# Mutations at a nanobody interface with bacterial 8-oxo-dGTP diphosphatase

A tyrosine on a β-strand, offering both an aromatic face and a hydroxyl group, is the landmark of this site on bacterial 8-oxo-dGTP diphosphatase. The site also includes hydrophobic strand residues, a loop, a helical segment and charges of both signs.

Target sequence: MPITVTAAVIIDENKRLFLAKRKKNDTLGGFWEFPGGKLEPGEKPDKCLEREIKEELDFEIRAKAPFNFSYFEYGNKKILLLAYLCEYISGEARALECDDFGFFEKNDIASSKMPIAPADVALLNEIIERGLIK

Starting nanobody: QVQLQESGGGLVQAGGSLRLSCAASGINVSKLDNAWYRQTPGKQRERIAIITVNGSTNYVDSVKGRFTISRDDAKNTMYLQMNSLIPEDTAVYYCNLFKTVKVDEEEFWGRGTQVTVSS

Predicted complex (target, then binder):
């Protein structure tokens, strides 16, 4: 059975995408990723995202709708990534479990100074191809 | 069982070159992120180069332009080409294979190989 993970697609009023930078000492330290996490037993994906964002960033979101999924191999494991369109509800983001965060335009993301976690590249490319961010 | 075996370290004069190799068994390097780390005594191990499963590369500033990470899928081996070496590159170099999807992480390490750059 694949490992199921979730990703929050949060786009602000200026059509910028929320990303978080992994802590320097973590695996892929310094890489940017969509916030989210692994489903816990019995947990629904939308609740997983709301919990993870609160734990990692201390702000409230609502997972509104499925955006897309991807299924891929990574090492000897199979990964199912579930992406949800999310909306901001309240709070101000704080870097509780990451080294940095922000809302970015596609030109920022294309920079060599902002490497993207490999598991998130396909989702990012789709967001860009669909014109969801400027 | 996953095993990583580094080779190619040694003593080299400043300005010289070395190529480090890391041969893997029990897992395919092509299906993982591949990295080289280095460590000097009394300091934390730092990642200096990575080639991701998607083929993208990233380097720390201190080695950018001088070091090149690569892999040979047929030999199941990753490499670090180190050019224009300086005494500050003296360290134990470790190869690392890993995967990361959010908090789901798994990694494998080599035993390390010493690189010494004399002035």
């Amino acid at each position: 059975m694949p490992i199921t993970v979730t990703a929050a697609v949060i786009i602000d009023e200026n059509k910028r995408l929320f990303l978080a930078k992994r802590k320097k000492n973590d695996t892929l330290g310094g890489f940017w990723e969509f916030p989210g996490g692994k489903l816990e037993p019995g947990e629904k994906p939308d609740k997983c995202l709301e919990r993870e964002i609160k734990e990692e960033l201390d702000f409230e979101i609502r997972a509104k709708a499925p955006f897309n999924f991807s299924y891929f191999e990574y090492g000897n494991k199979k990964i199912l990534l579930l992406a949800y369109l999310c909306e901001y509800i309240s709070g101000e983001a704080r870097a509780l479990e990451c080294d940095d965060f922000g809302f970015f335009e596609k030109n920022d993301i294309a920079s060599s100074k902002m490497p993207i976690a490999p598991a998130d590249v396909a989702l990012l490319n789709e967001i860009i191809e669909r014109g969801l961010i400027k | 069982q996953v095993q990583l075996q580094e080779s190619g370290g040694g003593l080299v004069q400043a300005g010289g070159s070395l190529r480090l190799s890391c041969a893997a068994s029990g897992i395919n390097v092509s299906k993982l992120d591949n990295a080289w780390y280095r460590q000097t005594p009394g300091k934390q191990r730092e990642r200096i180069a990575i080639i991701t499963v998607n083929g993208s590369t990233n380097y720390v500033d201190s080695v950018k332009g001088r070091f090149t990470i690569s892999r040979d899928d047929a030999k199941n081996t990753m490499y670090l080409q180190m050019n224009s070496l300086i005494p500050e590159d003296t360290a134990v170099y470790y190869c690392n294979l890993f995967k990361t999807v959010k908090v789901d992480e798994e990694e494998f390490w080599g035993r390390g190989t010493q690189v010494t750059v004399s002035s």

All structures and effects on binding described here are computed, not measured. Numbering is sequential along each chain and follows no antibody scheme. Each mutant is compared with the parent sequence, the best design up to that point.

In the starting model, the binder's CDR1 lies against target residues Glu73 to Asn76, and CDR2 covers target Phe31, Pro115 and Pro118. CDR3 extends across the site, where its Lys102 pairs with target Asp120.

1. The D33N/K99W mutant ranks higher than the starting design and becomes the parent sequence. In CDR3, Lys99 lies against target Tyr74 but also near the like charge of target Lys77. Trp99 keeps the tyrosine contact and adds target Phe72. In CDR1, Asn33 gives up the aspartate's hydrogen bond to Tyr74, and the loop loses contacts with target Glu73 and Gly75. Replacing repulsion with aromatic packing may outweigh these losses, although neither mutation is tested alone.

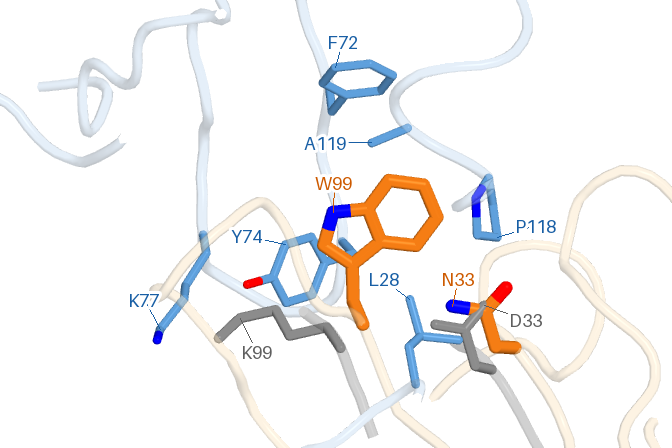
K99W and D33N near target Phe72, Tyr74, Lys77 and Pro118, with old side chains gray, new ones orange and target residues blue. Each close-up shows one of several predicted models, with close polar atoms joined by dashes; some don't hold up in repeat predictions, and the text doesn't count them.

2. Together, N54S and K102R are predicted to destabilize the complex and are not kept. In CDR2, Ser54 loses the asparagine's hydrogen bond to the backbone of target Pro118, and binder Thr52 leaves target Phe31. Arg102 retains the salt bridge to target Asp120 and adds one to Glu33, but no longer contacts target Val5. The weakened CDR2 contacts or the bulkier arginine could be responsible.

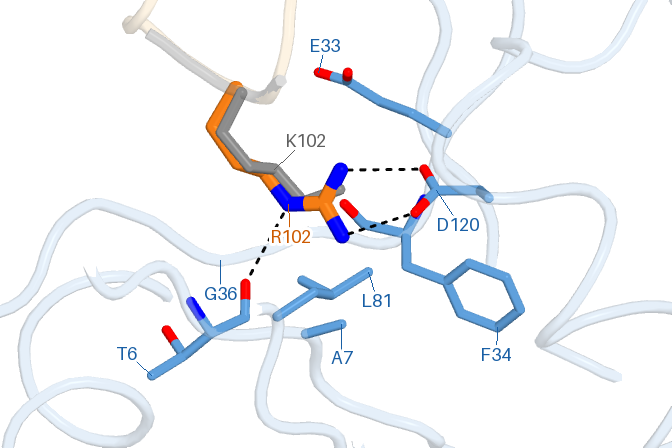
K102R with target Thr6, Glu33, Phe34 and Asp120.

3. With N58I, V103A, D104N and E106F, the modelled interface deteriorates, and the parent sequence stands. Binder Ile58 settles against target Phe31, and Phe106 against target Tyr74, Lys77 and Ile79, where their predecessors make only slight contact. However, binder Asn104 lacks the aspartate's salt bridge to Lys77 and hydrogen bond to Tyr74, and Ala103 loses a marginal contact with target Lys38. The hydrogen bond from binder Asn54 also disappears. The added hydrophobic packing apparently does not repay these losses.

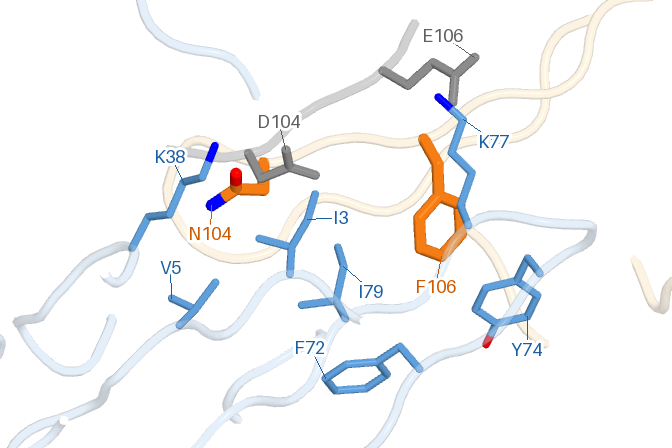
D104N and E106F with target Ile3, Lys38, Tyr74, Lys77 and Ile79.

4. The K31R/N58I/T100I/E106S mutant ranks far lower and is discarded. Binder Arg31 grazes target Tyr74 as the lysine does, and Ile100, like the threonine, rests on target Thr27 and Leu28. Binder Ile58 lies closer to target Phe31 and Pro115, and Ser106 closer to Tyr74. Elsewhere, binder Arg47 and Asn54 lose hydrogen bonds to the target backbone. Those losses may contribute, but the contacts at the mutated positions do not explain so large a decline.

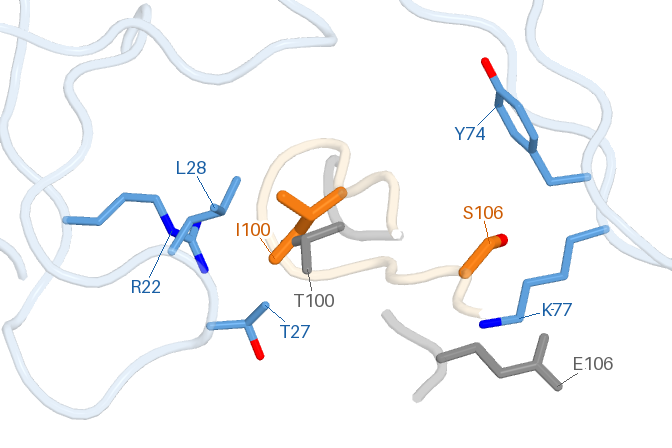
T100I and E106S with target Arg22, Thr27, Leu28 and Tyr74.

5. E107P alone is predicted to destabilize the complex greatly, so Glu107 stays. This CDR3 glutamate only brushes target Thr27, yet the mutant cannot be placed reliably on the target. Proline restricts the backbone and removes its amide hydrogen, so a disturbed loop conformation is a likelier cause than the loss of that contact.

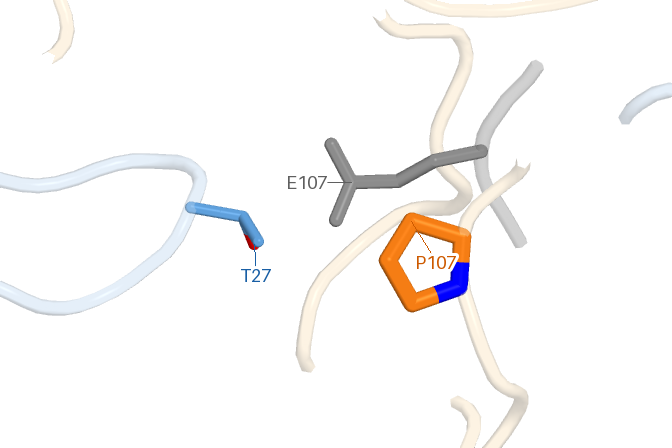
E107P beside target Thr27.

6. The modelled interface improves with L32V and T100D, and both enter the parent sequence. Where binder Thr100 simply rests on target Thr27 and Leu28, Asp100 forms a salt bridge with target Arg22 and hydrogen bonds to Thr27 and the Leu28 backbone. A carboxylate suits this cluster of donors and positive charge. In CDR1, Val32 trades a slight contact with target Tyr74 for one with Gly75, while Lys31 and Asn33 gain hydrogen bonds to that stretch. Binder Lys102 loses its backbone hydrogen bond to Arg22. The contributions of the two mutations cannot be separated.

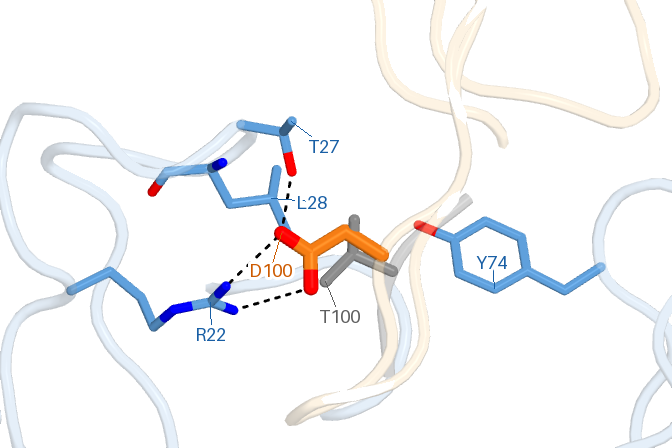
T100D with target Arg22, Thr27 and Leu28.

7. Combining I50G with D104L gives a mutant that ranks far lower and is dropped. In the parent sequence, Ile50 of CDR2 lies against target Phe31, and Asp104 of CDR3 against target Ile3. The mutant has no dependable binding geometry from which to read new contacts. Glycine removes the side chain that meets Phe31, a plausible cost, although the leucine may also contribute.

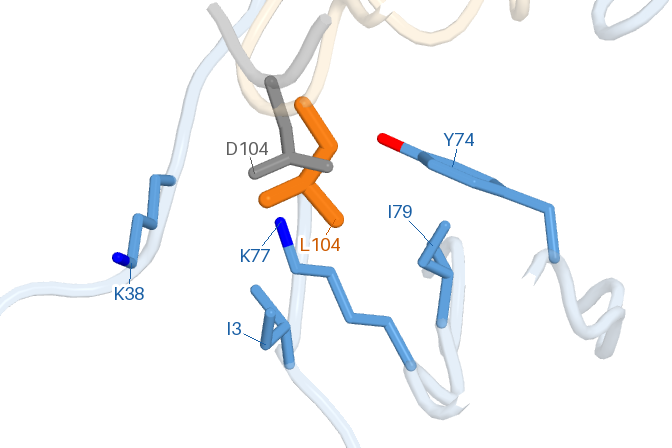
D104L with target Ile3, Lys38, Lys77 and Ile79.

8. D104V is predicted to stabilize the complex and is carried forward. In this parent sequence, Asp104 contacts target Ile3 but no longer forms a salt bridge. Valine keeps the contact with a nonpolar side chain, probably avoiding the cost of desolvating an unpaired charge. Binder Val32, Trp99 and Val101 gain packing against target Tyr74, Ile79 and Phe72, respectively, while Lys31 and Asn33 of CDR1 lose their hydrogen bonds.

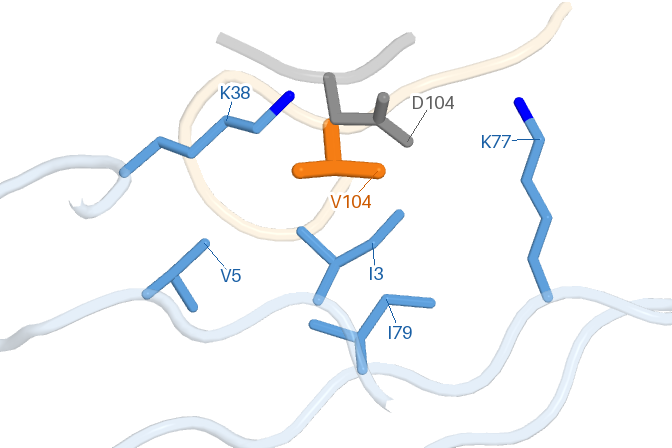
D104V with target Ile3, Val5, Lys38 and Ile79.

9. On introducing I50A and E105D, the modelled interface deteriorates sharply, and neither is retained. Binder Ala50 no longer reaches target Phe31 and only skims Leu28, while Asp105 loses the glutamate's faint contact with target Thr27. The nanobody shifts, gaining CDR1 hydrogen bonds but breaking the salt bridge from its Asp100 to target Arg22. As with glycine, too little hydrophobic bulk at position 50 is a reasonable but unproven explanation.

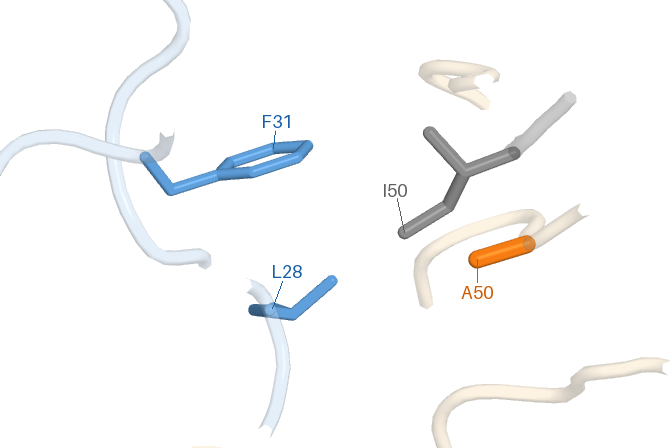
I50A with target Leu28 and Phe31.

10. The S56T mutant ranks about level with the parent sequence, which is kept. Neither serine nor threonine at this CDR2 position makes a lasting contact with the target, so the extra methyl group presumably has nothing to engage.

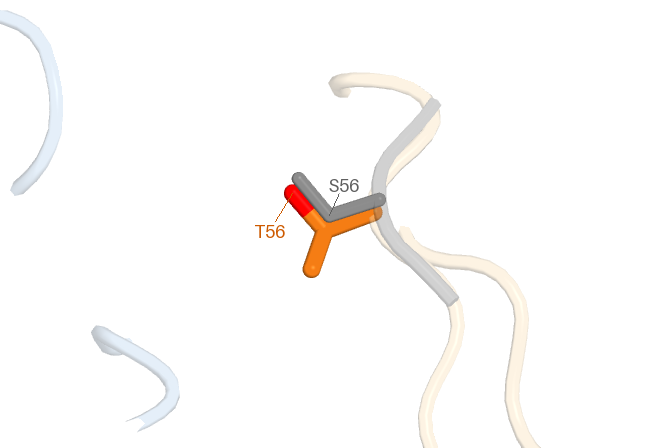
S56T, with no target residue near enough to be drawn.

11. T57I leaves the modelled interface essentially unchanged and is not adopted here. This CDR2 position also stays clear of the target with either side chain, consistent with its indifference to a polar-to-hydrophobic exchange.

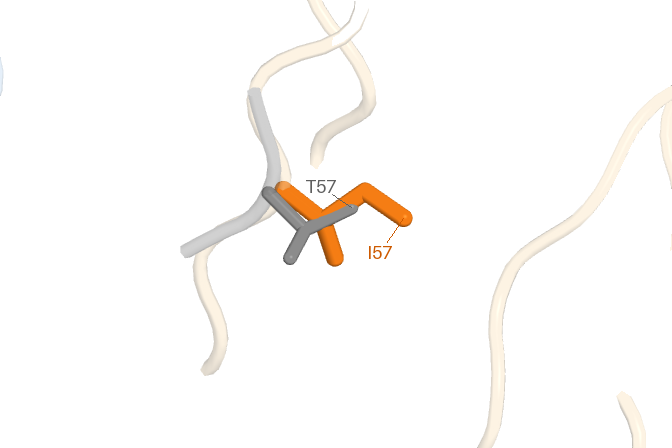
T57I, shown without target residues because none lies close by.

12. I50T and E105P are predicted to destabilize the complex severely, and the parent sequence is unchanged. Binder Ile50 normally meets target Phe31, and Glu105 lightly touches target Thr27, but the mutant yields no trustworthy arrangement of the two chains. Threonine is a smaller, more polar partner for an aromatic ring, and proline may distort CDR3. Either could account for the result.

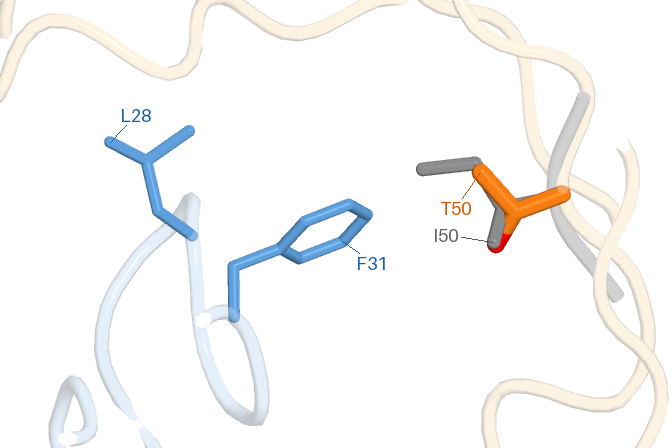
I50T with target Leu28 and Phe31.

13. The mutant carrying K31R, S56T, W99I and D100T ranks lower and is set aside. Binder Trp99 spans target Tyr74, Lys77 and Ile79, whereas Ile99 reaches only the tyrosine. Thr100 preserves the hydrogen bond to target Thr27 but loses the salt bridge to Arg22, which binder Glu105 takes over. Binder Arg31 remains peripheral, and Thr56 stays off the target. The decline probably reflects the smaller side chain at 99, the lost charge at 100, or both.

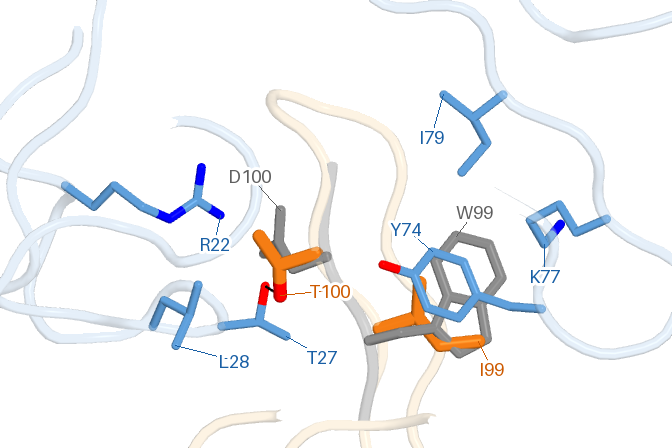
D100T and W99I with target Arg22, Thr27, Tyr74, Lys77 and Ile79.

14. With I50L, N54E, F98Y and K102E, the modelled interface deteriorates greatly, and all are rejected. No reliable complex emerges, so only the original contacts offer clues. Binder Lys102 runs past target Val5, Ala7 and Leu81, pairs with Glu33 and Asp120, and donates a hydrogen bond to the Phe34 backbone. A glutamate would probably be repelled there. The other mutations may also disturb the packing of binder Ile50 on target Phe31, Asn54 on Pro118, and Phe98 on Thr27 and Leu28.

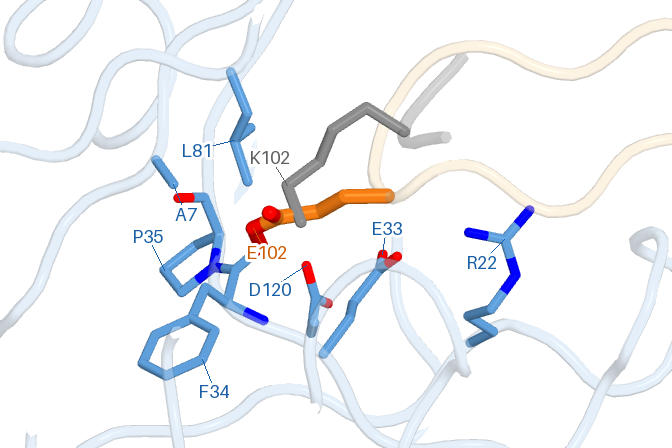
K102E with target Ala7, Glu33, Phe34, Leu81 and Asp120.

15. The N28L/T57I/N58V/V103G mutant ranks higher and replaces the parent sequence. Binder positions 28 and 57 make no persistent target contact before or after mutation. Val58 keeps the asparagine's contact with target Pro115, offering a nonpolar surface to the proline ring. In CDR3, Gly103 just reaches target Arg22, where the valine has no stable contact, and Glu105 gains a hydrogen bond to target Thr27. Glycine may let the loop adjust, but these modest changes do not identify a cause.

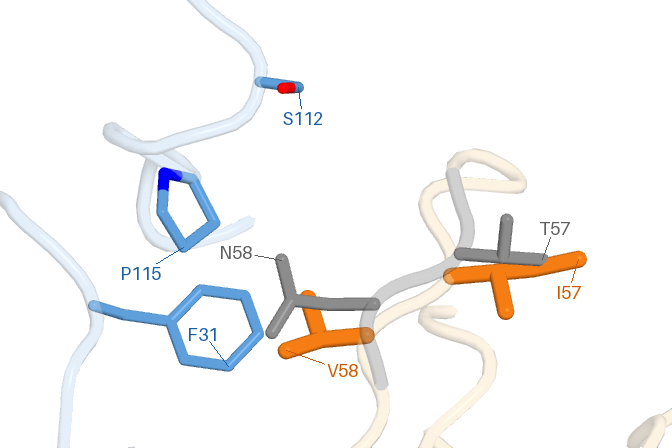
N58V and T57I with target Phe31, Ser112 and Pro115.

This last mutant is the best design overall. It carries N28L, L32V, D33N, T57I, N58V, K99W, T100D, V103G and D104V, ranks far higher than the starting nanobody, and has a confidently predicted interface.

Final sequence: QVQLQESGGGLVQAGGSLRLSCAASGILVSKVNNAWYRQTPGKQRERIAIITVNGSIVYVDSVKGRFTISRDDAKNTMYLQMNSLIPEDTAVYYCNLFWDVKGVEEEFWGRGTQVTVSS

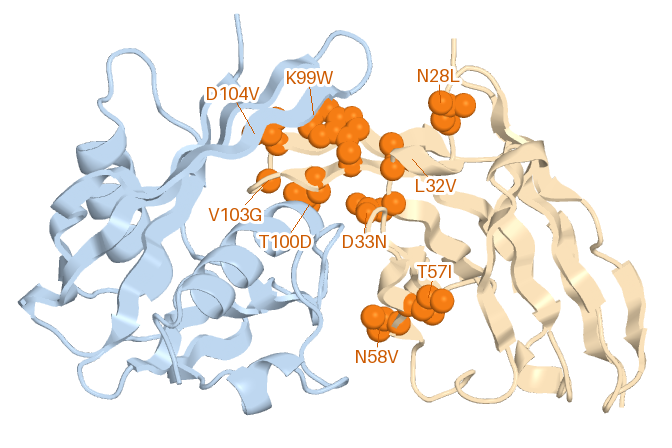
The final complex, with the target pale blue, the binder pale orange and side chains that differ from the start as orange spheres.

Against this target, the predictions favor a CDR3 that combines paired charges with hydrophobic packing. Lysine at 102 meets target Glu33 and Asp120, and aspartate at 100 meets target Arg22 and Thr27. A large aromatic at 99 covers target Tyr74 and Ile79, while valine at 104 suits target Ile3. Binder Phe98 and Val101 add packing, although neither is varied alone. In CDR2, the favored arrangement has isoleucine at 50 against target Phe31, residues 52 to 54 against Pro118 and valine at 58 against Pro115, with framework Arg47 bonding to the target's loop backbone. Binder positions 56 and 57 appear tolerant.

The predictions disfavor proline at 107. They also argue against small or polar residues at 50, an acid at 102, isoleucine at 58 and proline at 105, although each of these is seen only alongside other mutations.